# Editing a minibinder against a thioredoxin fold protein

The target was a thioredoxin fold domain-containing protein from Verrucomicrobiota, and the sequence used may represent one domain of it.

Target sequence: MKAVTYFAAFALSATALVSHAFAEPLQGWSGDLDKALAQAKAEHKAVLVEFTGSDWCPPCKMMRAEVFSKAEFVAAASKNYILVEIDMPKGDKQLAKKNQPTVEKYKVDGFPTVLLLDASGREFSRFYASKYPKTEDFLKHLADELDKKDLD

Starting minibinder, 71 residues: MPRFEDFYAYRKDDMWYFYDDETPTYFFFDEENIAPALEFAIENAKDEEERRYFQYIYESFLEEKRRRELA

Predicted structure:
């Protein structure tokens, strides 16, 4: 009885702390791609991965402020996508080192880059986030890319 | 922020590129999107050193844009 309650409370506490410790928090975004892929599979969603340089990249800073941090974007995008931020900051060498293998795996060559992955981690789209600087246009592009994937 | 020695802006195809030995290359696709992004970064810089860094990037962009208009 009490052991079951203790187990559930411990798991929730650990998960929440880890999620908020890795980067400047974007509400509704994860910093853990593997966890996001498992969640995408469980929820029958795709994954949106935003590769960014939060403390040095001007278009990344603008996209964060004008799109990715907005509640309306997160609510709409989260209907079909688990949201992941992979940050490569200059001011946090440990975070940059942690995320470098992911940048290399997906061969990301500049920022801000968005990858759209299916739940198995297979890329079906990539684009520069700053191409869609308005939330409406960004959301339309996400819907169009998902529609293209579903017709394959 | 350290001094730039190898930072520059250039255009290839429909994209603008910003190169710095210490940072990945930036990607933009037109001039109307680049200027707002740089102005935003300048306005929201955390200190004078960061503001001067983004101002230098913006000046490099404006100089390259001016050079293309005169060519």
């Amino acid at each position: 009885m009490k052991a079951v309650t203790y187990f559930a409370a411990f798991a929730l506490s650990a998960t929440a702390l880890v999620s908020h410790a890795f980067a400047e928090p974007l509400q509704g975004w994860s910093g853990d791609l593997d966890k996001a892929l498992a969640q995408a599979k469980a929820e029958h969603k795709a994954v949106l991965v935003e590769f960014t340089g939060s403390d040095w990249c001007p278009p990344c800073k603008m996209m964060r402020a004008e799109v990715f941090s907005k509640a309306e974007f997160v609510a709409a995008a989260s209907k079909n996508y688990i949201l992941v931020e992979i940050d490569m900051p200059k001011g946090d060498k440990q975070l940059a080192k942690k995320n470098q293998p992911t940048v290399e795996k997906y061969k990301v060559d500049g920022f801000p880059t968005v990858l759209l992955l299916d739940a198995s981690g297979r890329e079906f789209s990539r684009f520069y986030a700053s191409k869609y600087p308005k939330t409406e246009d960004f959301l339309k592009h996400l819907a169009d890319e998902l529609d293209k994937k579903d017709l394959d | 922020m350290p001094r730039f020695e190898d930072f520059y802006a250039y255009r290839k195809d429909d994209m603008w590129y910003f190169y710095d030995d210490e940072t990945p290359t930036y990607f933009f696709f037109d001039e109307e999107n680049i200027a707002p992004a740089l102005e935003f970064a300048i306005e929201n810089a955390k200190d004078e050193e960061e503001r001067r860094y983004f101002q230098y990037i913006y000046e490099s962009f404006l100089e390259e844009k001016r050079r293309r208009e005169l060519a």

The site included target W56, the adjoining helix bearing P58, P59, K61, M62 and A65, the loop around D109 and G110, and the stretch from Y128 to K131. All structures were modelled, and every effect on binding was computed rather than measured. Each design was made from, and compared with, the best one so far, called the reference.

## 1. F27M

Binder F27, in the third strand, lay against target D109, G110 and Y128. According to the prediction, the F27M variant bound better than the starting design, and it became the reference.

M27 instead met target W56, C57 and P59. Its binder neighbours also changed partners, F28 moving to target G110, F111 and Y128 and F29 to the two prolines, while binder E22 gained a salt bridge to target K90. The flexible methionine probably let the whole strand settle differently.

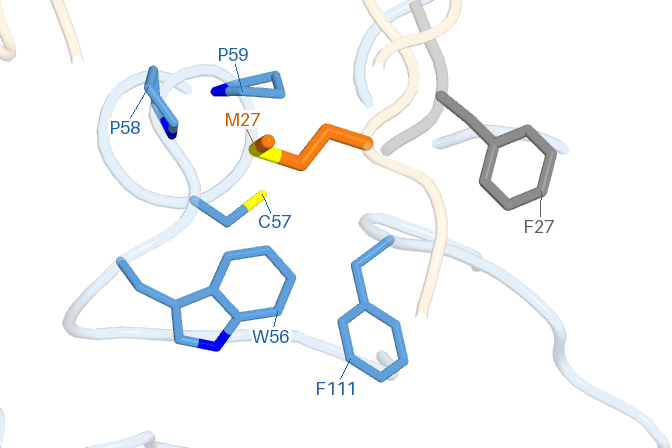
F27M, with the old binder laid onto the new pose, showing the old side chain in gray, the new one in orange and target W56, C57, P58, P59 and F111 in blue. These views use one predicted model apiece and draw its polar contacts as dashes; the discussion ignores those that don't recur across predictions.

## 2. D20A and A37R

Binder D20, in the second strand, touched target W56 and formed a salt bridge with K90; binder A37, in the first helix, touched target M62. The D20A/A37R variant was expected to bind far more weakly than the reference.

No reliable pose emerged. Alanine cannot form the salt bridge, and arginine may have crowded the target helix, but this design could not separate the two effects.

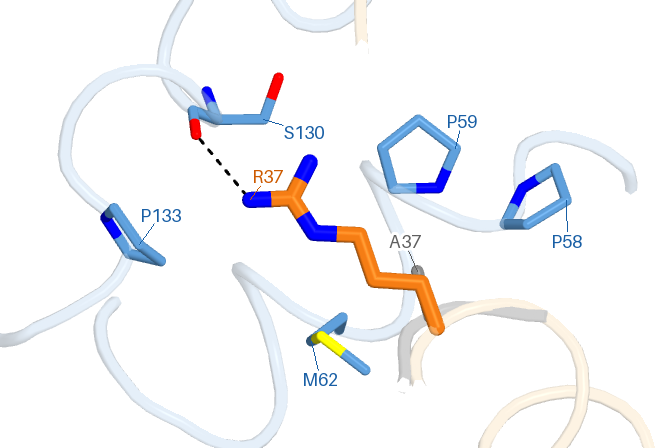
A37R with target P58, P59 and M62.

## 3. Y26R and F54Y

Binder loop residue Y26 made backbone hydrogen bonds with target D109 and F111, and F54, in the binder's second helix, rested on target W56, P58 and K61. With Y26R and F54Y, the modelled complex weakened.

R26 still bonded to both partners. Y54 hydrogen-bonded to target K61 but left W56, and binder E22 lost its salt bridge. Trading aromatic packing for polar contacts may have been unfavorable, though neither edit was tested alone.

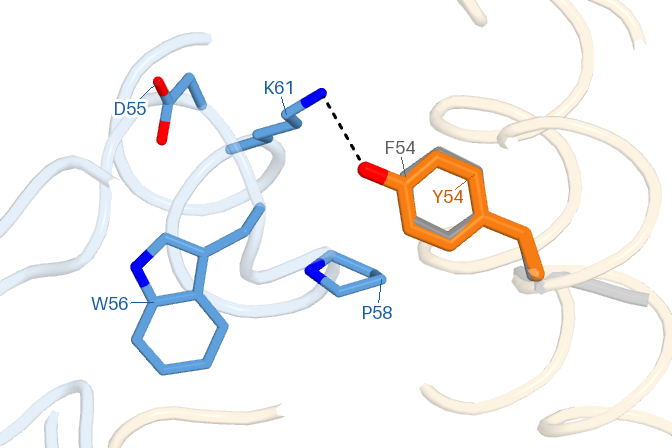
F54Y, with the old binder laid onto the new pose, beside target W56, P58 and K61.

## 4. D30N

Binder loop residue D30 lay against target K131. Introduced into the reference, D30N produced a predicted loss in binding.

N30 only grazed target S130 and K131, and the salt bridge from binder E22 disappeared. Because asparagine is nearly the size of aspartate, removing the negative charge beside a lysine was a plausible cause.

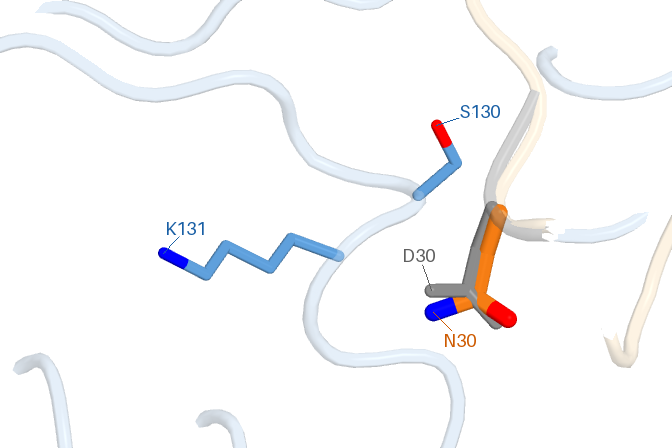
D30N with target S130 and K131.

## 5. D20F and A37Y

D20F and A37Y placed aromatic rings where the binder had touched target W56 and K90, and M62, respectively. For this pair, the prediction was much looser binding.

The binder could not be placed with confidence. A missing charge at position 20, excess bulk at position 37, or both could have been responsible.

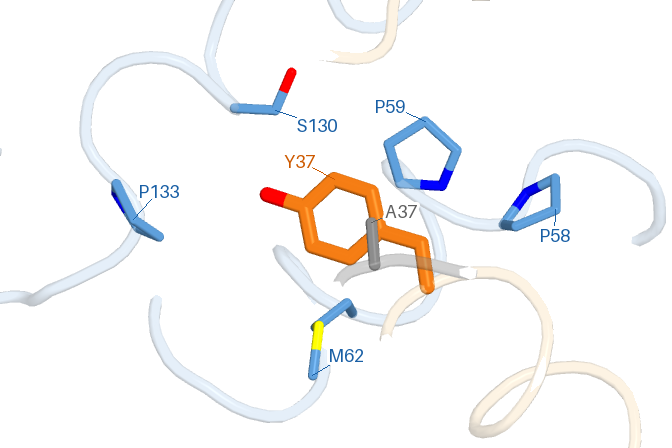
A37Y with target P58, P59 and M62.

## 6. F28H

Binder F28, in the third strand, contacted target G110, F111 and Y128, and its backbone hydrogen-bonded to F111 and S130. According to the prediction, the F28H variant bound about as well as the reference, which was retained.

H28 kept all these contacts, suggesting that a smaller, more polar ring sufficed. Elsewhere, binder P24 gained contact with target W56, while binder D20 lost its salt bridge.

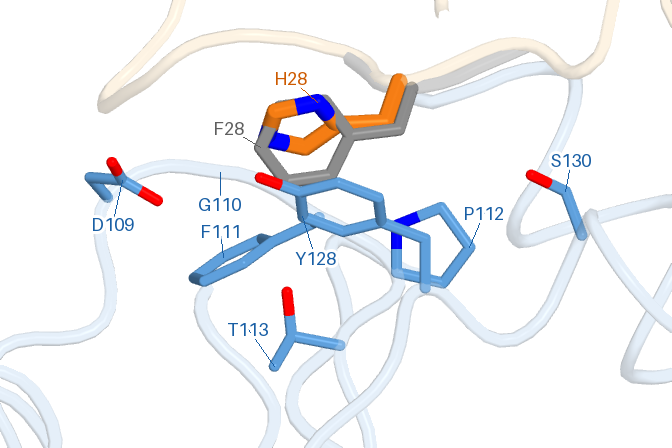
F28H with target G110, F111, Y128 and S130.

## 7. D20A

D20A alone removed the binder carboxylate that lay by target W56 and paired with K90. The variant was expected to bind more weakly than the reference.

A20 made no lasting contact, and binder E22 also let go of target K90; a new salt bridge from binder D21 apparently did not compensate. The loss was milder than in design 2, implying that A37R had added to the damage there.

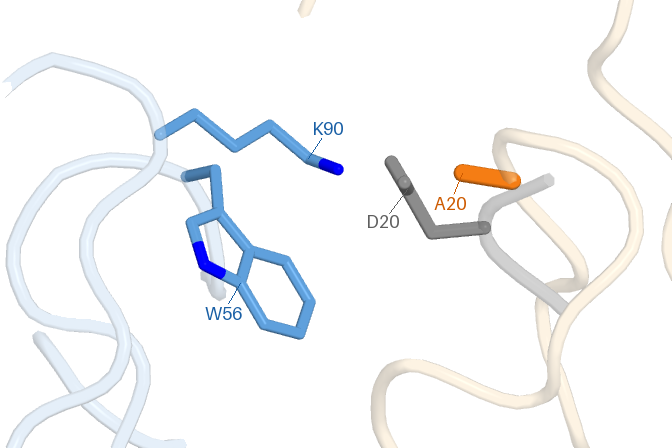
D20A with target W56 and K90.

## 8. E22H and F40L

Binder loop residue E22 paired with target K90, and F40, in the binder's first helix, covered target K61, M62 and A65. Owing to E22H and F40L together, the computed complex weakened.

Neither new residue held a steady contact. A salt bridge and a hydrophobic patch were lost at once, and either could have mattered.

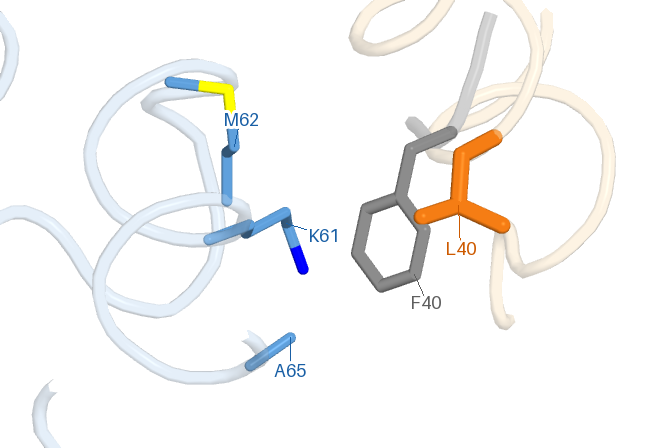
F40L with target K61, M62 and A65.

## 9. F28W

F28W enlarged the binder ring that sat against target G110, F111 and Y128. In the reference, this edit produced a predicted loss in binding.

W28 additionally reached target D109, but its backbone bond to S130 was gone, as was the salt bridge from binder E22. Since phenylalanine and histidine both fitted, the larger indole may have displaced the strand.

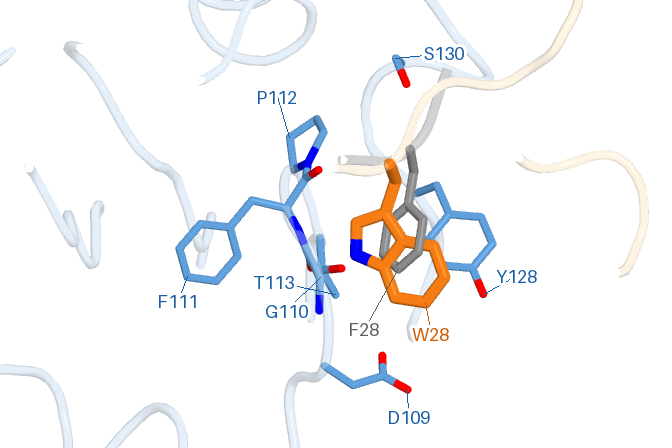
F28W with target D109, G110, F111, Y128 and S130.

## 10. F29L and A37E

Binder F29, in the third strand, lay on target P58 and P59, and binder A37 touched target M62. For F29L with A37E, the prediction was far looser binding.

No dependable pose was found. Aromatic rings stack well on proline, so leucine may have been a poor substitute; glutamate may also have been too long or too polar for this nonpolar spot.

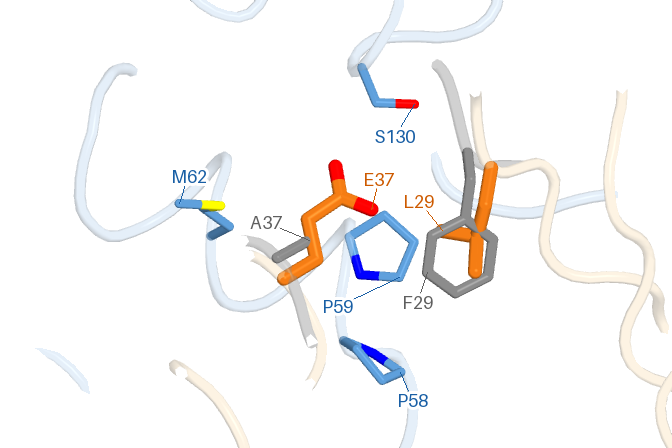
A37E and F29L with target P58, P59, M62 and S130.

## 11. F40W

F40W put a larger ring where the binder covered target K61, M62 and A65. According to the prediction, the variant bound worse than the reference.

W40 kept all three partners, so the local contacts did not explain the result. Binder D20, E22 and T23 lost packing against target W56 or K90, perhaps because the binder shifted to accommodate the indole.

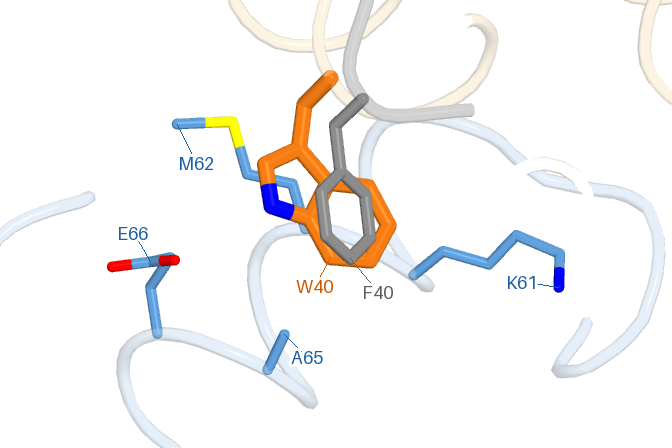
F40W with target K61, M62, A65 and E66.

## 12. F40Y

F40Y added a hydroxyl to the same binder ring, facing target K61, M62 and A65. Weaker binding than the reference was expected for this variant.

Y40 retained only target K61. Burying a hydroxyl without a partner is costly, which may have turned the ring away from the nonpolar M62 and A65.

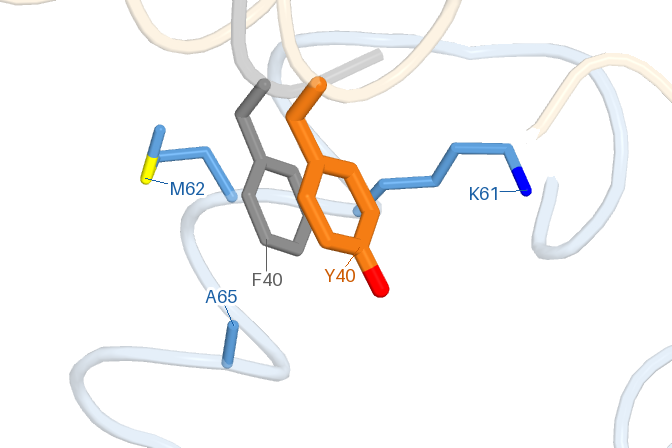
F40Y with target K61, M62 and A65.

## 13. D30L and Y53D

Binder D30 touched target K131, whereas Y53, in the binder's second helix, only brushed target W56 and K90. With D30L and Y53D, the modelled complex weakened greatly.

The pose was too uncertain to assign contacts. D30L removed the same charge as D30N, and aspartate at position 53 could have destabilized the helix, but their shares remained unknown.

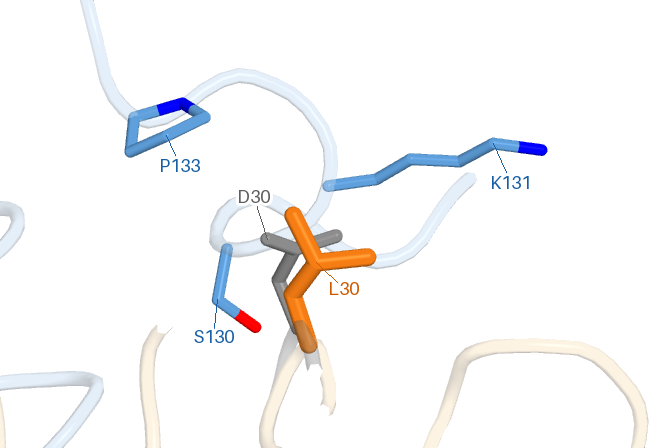
D30L with target S130, K131 and P133.

## 14. D20V

D20V placed a small hydrophobic side chain where the binder met target W56 and K90. Introduced into the reference, it lowered the predicted binding.

V20 still touched target W56 but could not pair with K90, and binder T25 lost its hydrogen bond to target D109. Together with D20A, this suggested that the charge mattered in this reference.

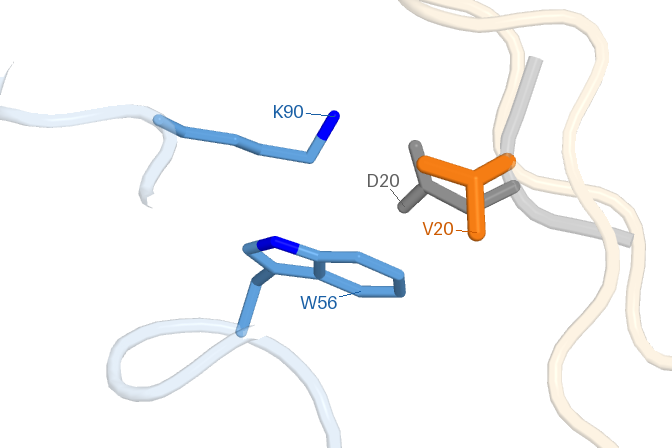
D20V with target W56 and K90.

## 15. T25A and F28H

Binder loop residue T25 touched target W56 and F111 and hydrogen-bonded to the backbone of D109 and G110; binder F28 lay against target G110, F111 and Y128. For T25A with F28H, the prediction was much tighter binding, and both edits entered the reference.

A25 nestled against target G110 and F111, and H28 added a hydrogen bond to target S130. Binder P24 gained target W56 and M88, and binder Y17 gained target Y128, although the salt bridge from binder D20 was lost. Because F28H alone had been neutral, the gain appeared to require T25A, by itself or in concert with the histidine. The smaller residue may have let the loop fit more closely.

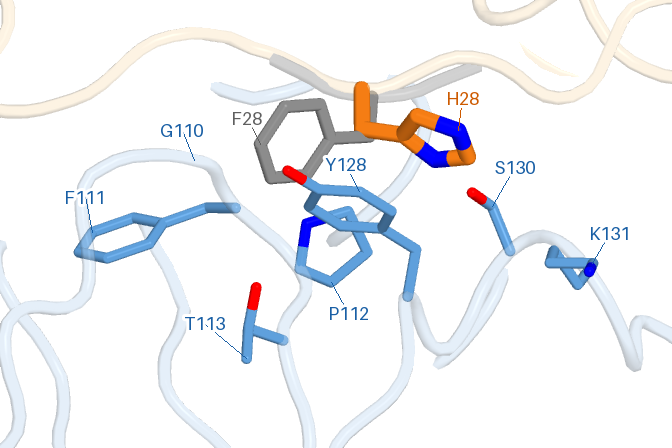
F28H with target G110, F111, Y128 and S130.

## 16. A37T and E50D

Binder A37 touched target M62, and E50, in the binder's second helix, scarcely reached target D55. According to the prediction, the A37T/E50D variant bound better, and it became the reference.

T37 lay on target P58 and P59, binder I57 gained P58, and D50 remained marginal. Compact threonine may have filled space by the prolines where arginine, tyrosine and glutamate were too large, but neither edit was isolated.

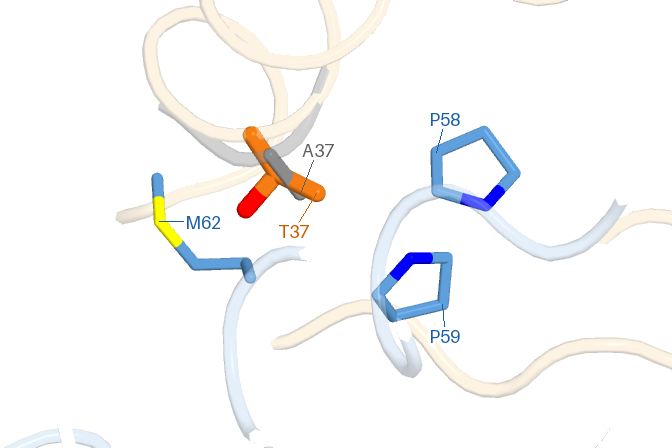
A37T with target P58, P59 and M62.

## 17. D50Q

D50Q lengthened and neutralized the binder side chain that skirted target D55. The variant was expected to bind far more weakly than the reference.

Q50 gained a hydrogen bond to the backbone of target D55, while binder Y26 lost its packing against target Y128. These changes did not explain so large a loss.

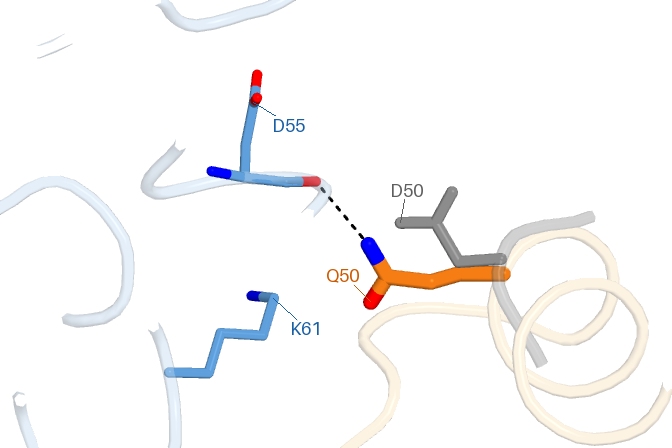
D50Q with target D55 and K61.

## 18. M15F and I57M

Binder M15, in the second strand, touched target Y128, and I57, in the binder's second helix, touched target P58. Owing to M15F and I57M together, the computed complex weakened.

F15 contacted target K131 instead, whereas M57 stayed on P58. Leaving Y128 was a possible cause, though the more flexible M57 could also have contributed.

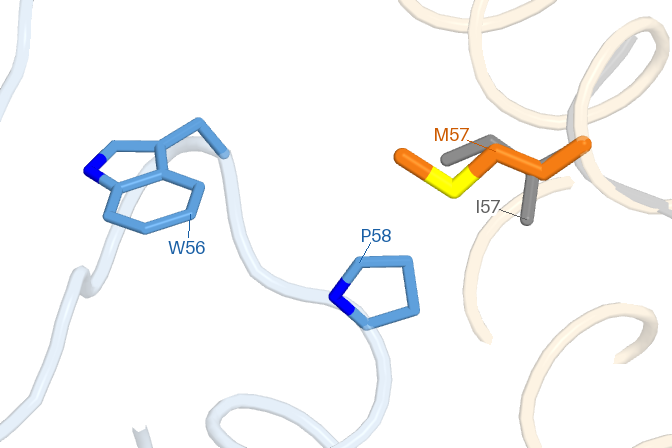
I57M, with the old binder laid onto the new pose, beside target W56 and P58.

## 19. F40L

F40L, now on its own, replaced the binder ring over target K61, M62 and A65. Introduced into the reference, it produced a large predicted loss in binding.

L40 had no stable contact, as in design 8, and binder Y26 lost its packing and hydrogen bond with target Y128. Leucine was probably too short to span the patch.

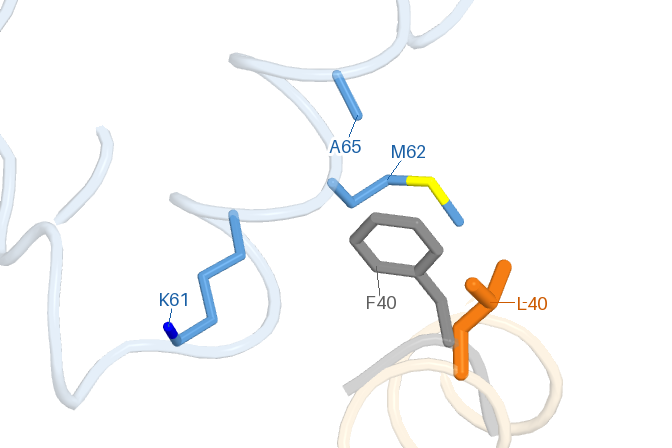
F40L with target K61, M62 and A65.

## The best design and what the target favored

Design 16 was the best overall. It carried T25A, F27M, F28H, A37T and E50D and was predicted to bind far better than the start, with a confidently modelled interface.

Final sequence: MPRFEDFYAYRKDDMWYFYDDETPAYMHFDEENIAPTLEFAIENAKDEEDRRYFQYIYESFLEEKRRRELA

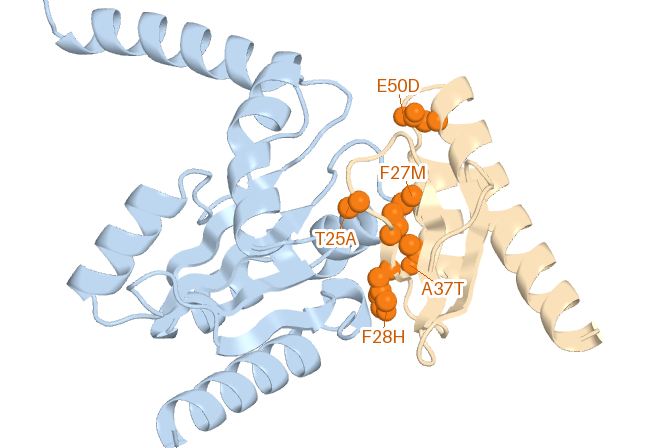
The final complex, with the target pale blue, the binder pale orange and side chains that differ from the start as orange spheres.

The predictions favored a binder whose backbone, at positions 26 and 28, paired with target D109 and F111, while nonpolar side chains enclosed target W56, P58 and P59. Binder P24 and M27 met the tryptophan, and M27, F29, T37, L38, A41, F54 and I57 surrounded the prolines. Binder M15, Y17, Y26 and H28 gathered around target Y128.

The clearest predicted preferences on the binder were methionine over phenylalanine at 27, a small alanine at 25 alongside histidine at 28, and phenylalanine at 40, where leucine, tyrosine and tryptophan all fared worse. Aspartate was favored over asparagine at 30 and, for unclear reasons, over glutamine at 50. An acid at 20 helped in the earlier reference, although its salt bridge to target K90 was absent from the final interface.

The predictions argued against tryptophan at 28 and against long or bulky residues at 37, though the latter appeared only in paired edits. An added hydrogen bond did not by itself ensure better predicted binding; a close fit that preserved the backbone pairing appeared to matter more.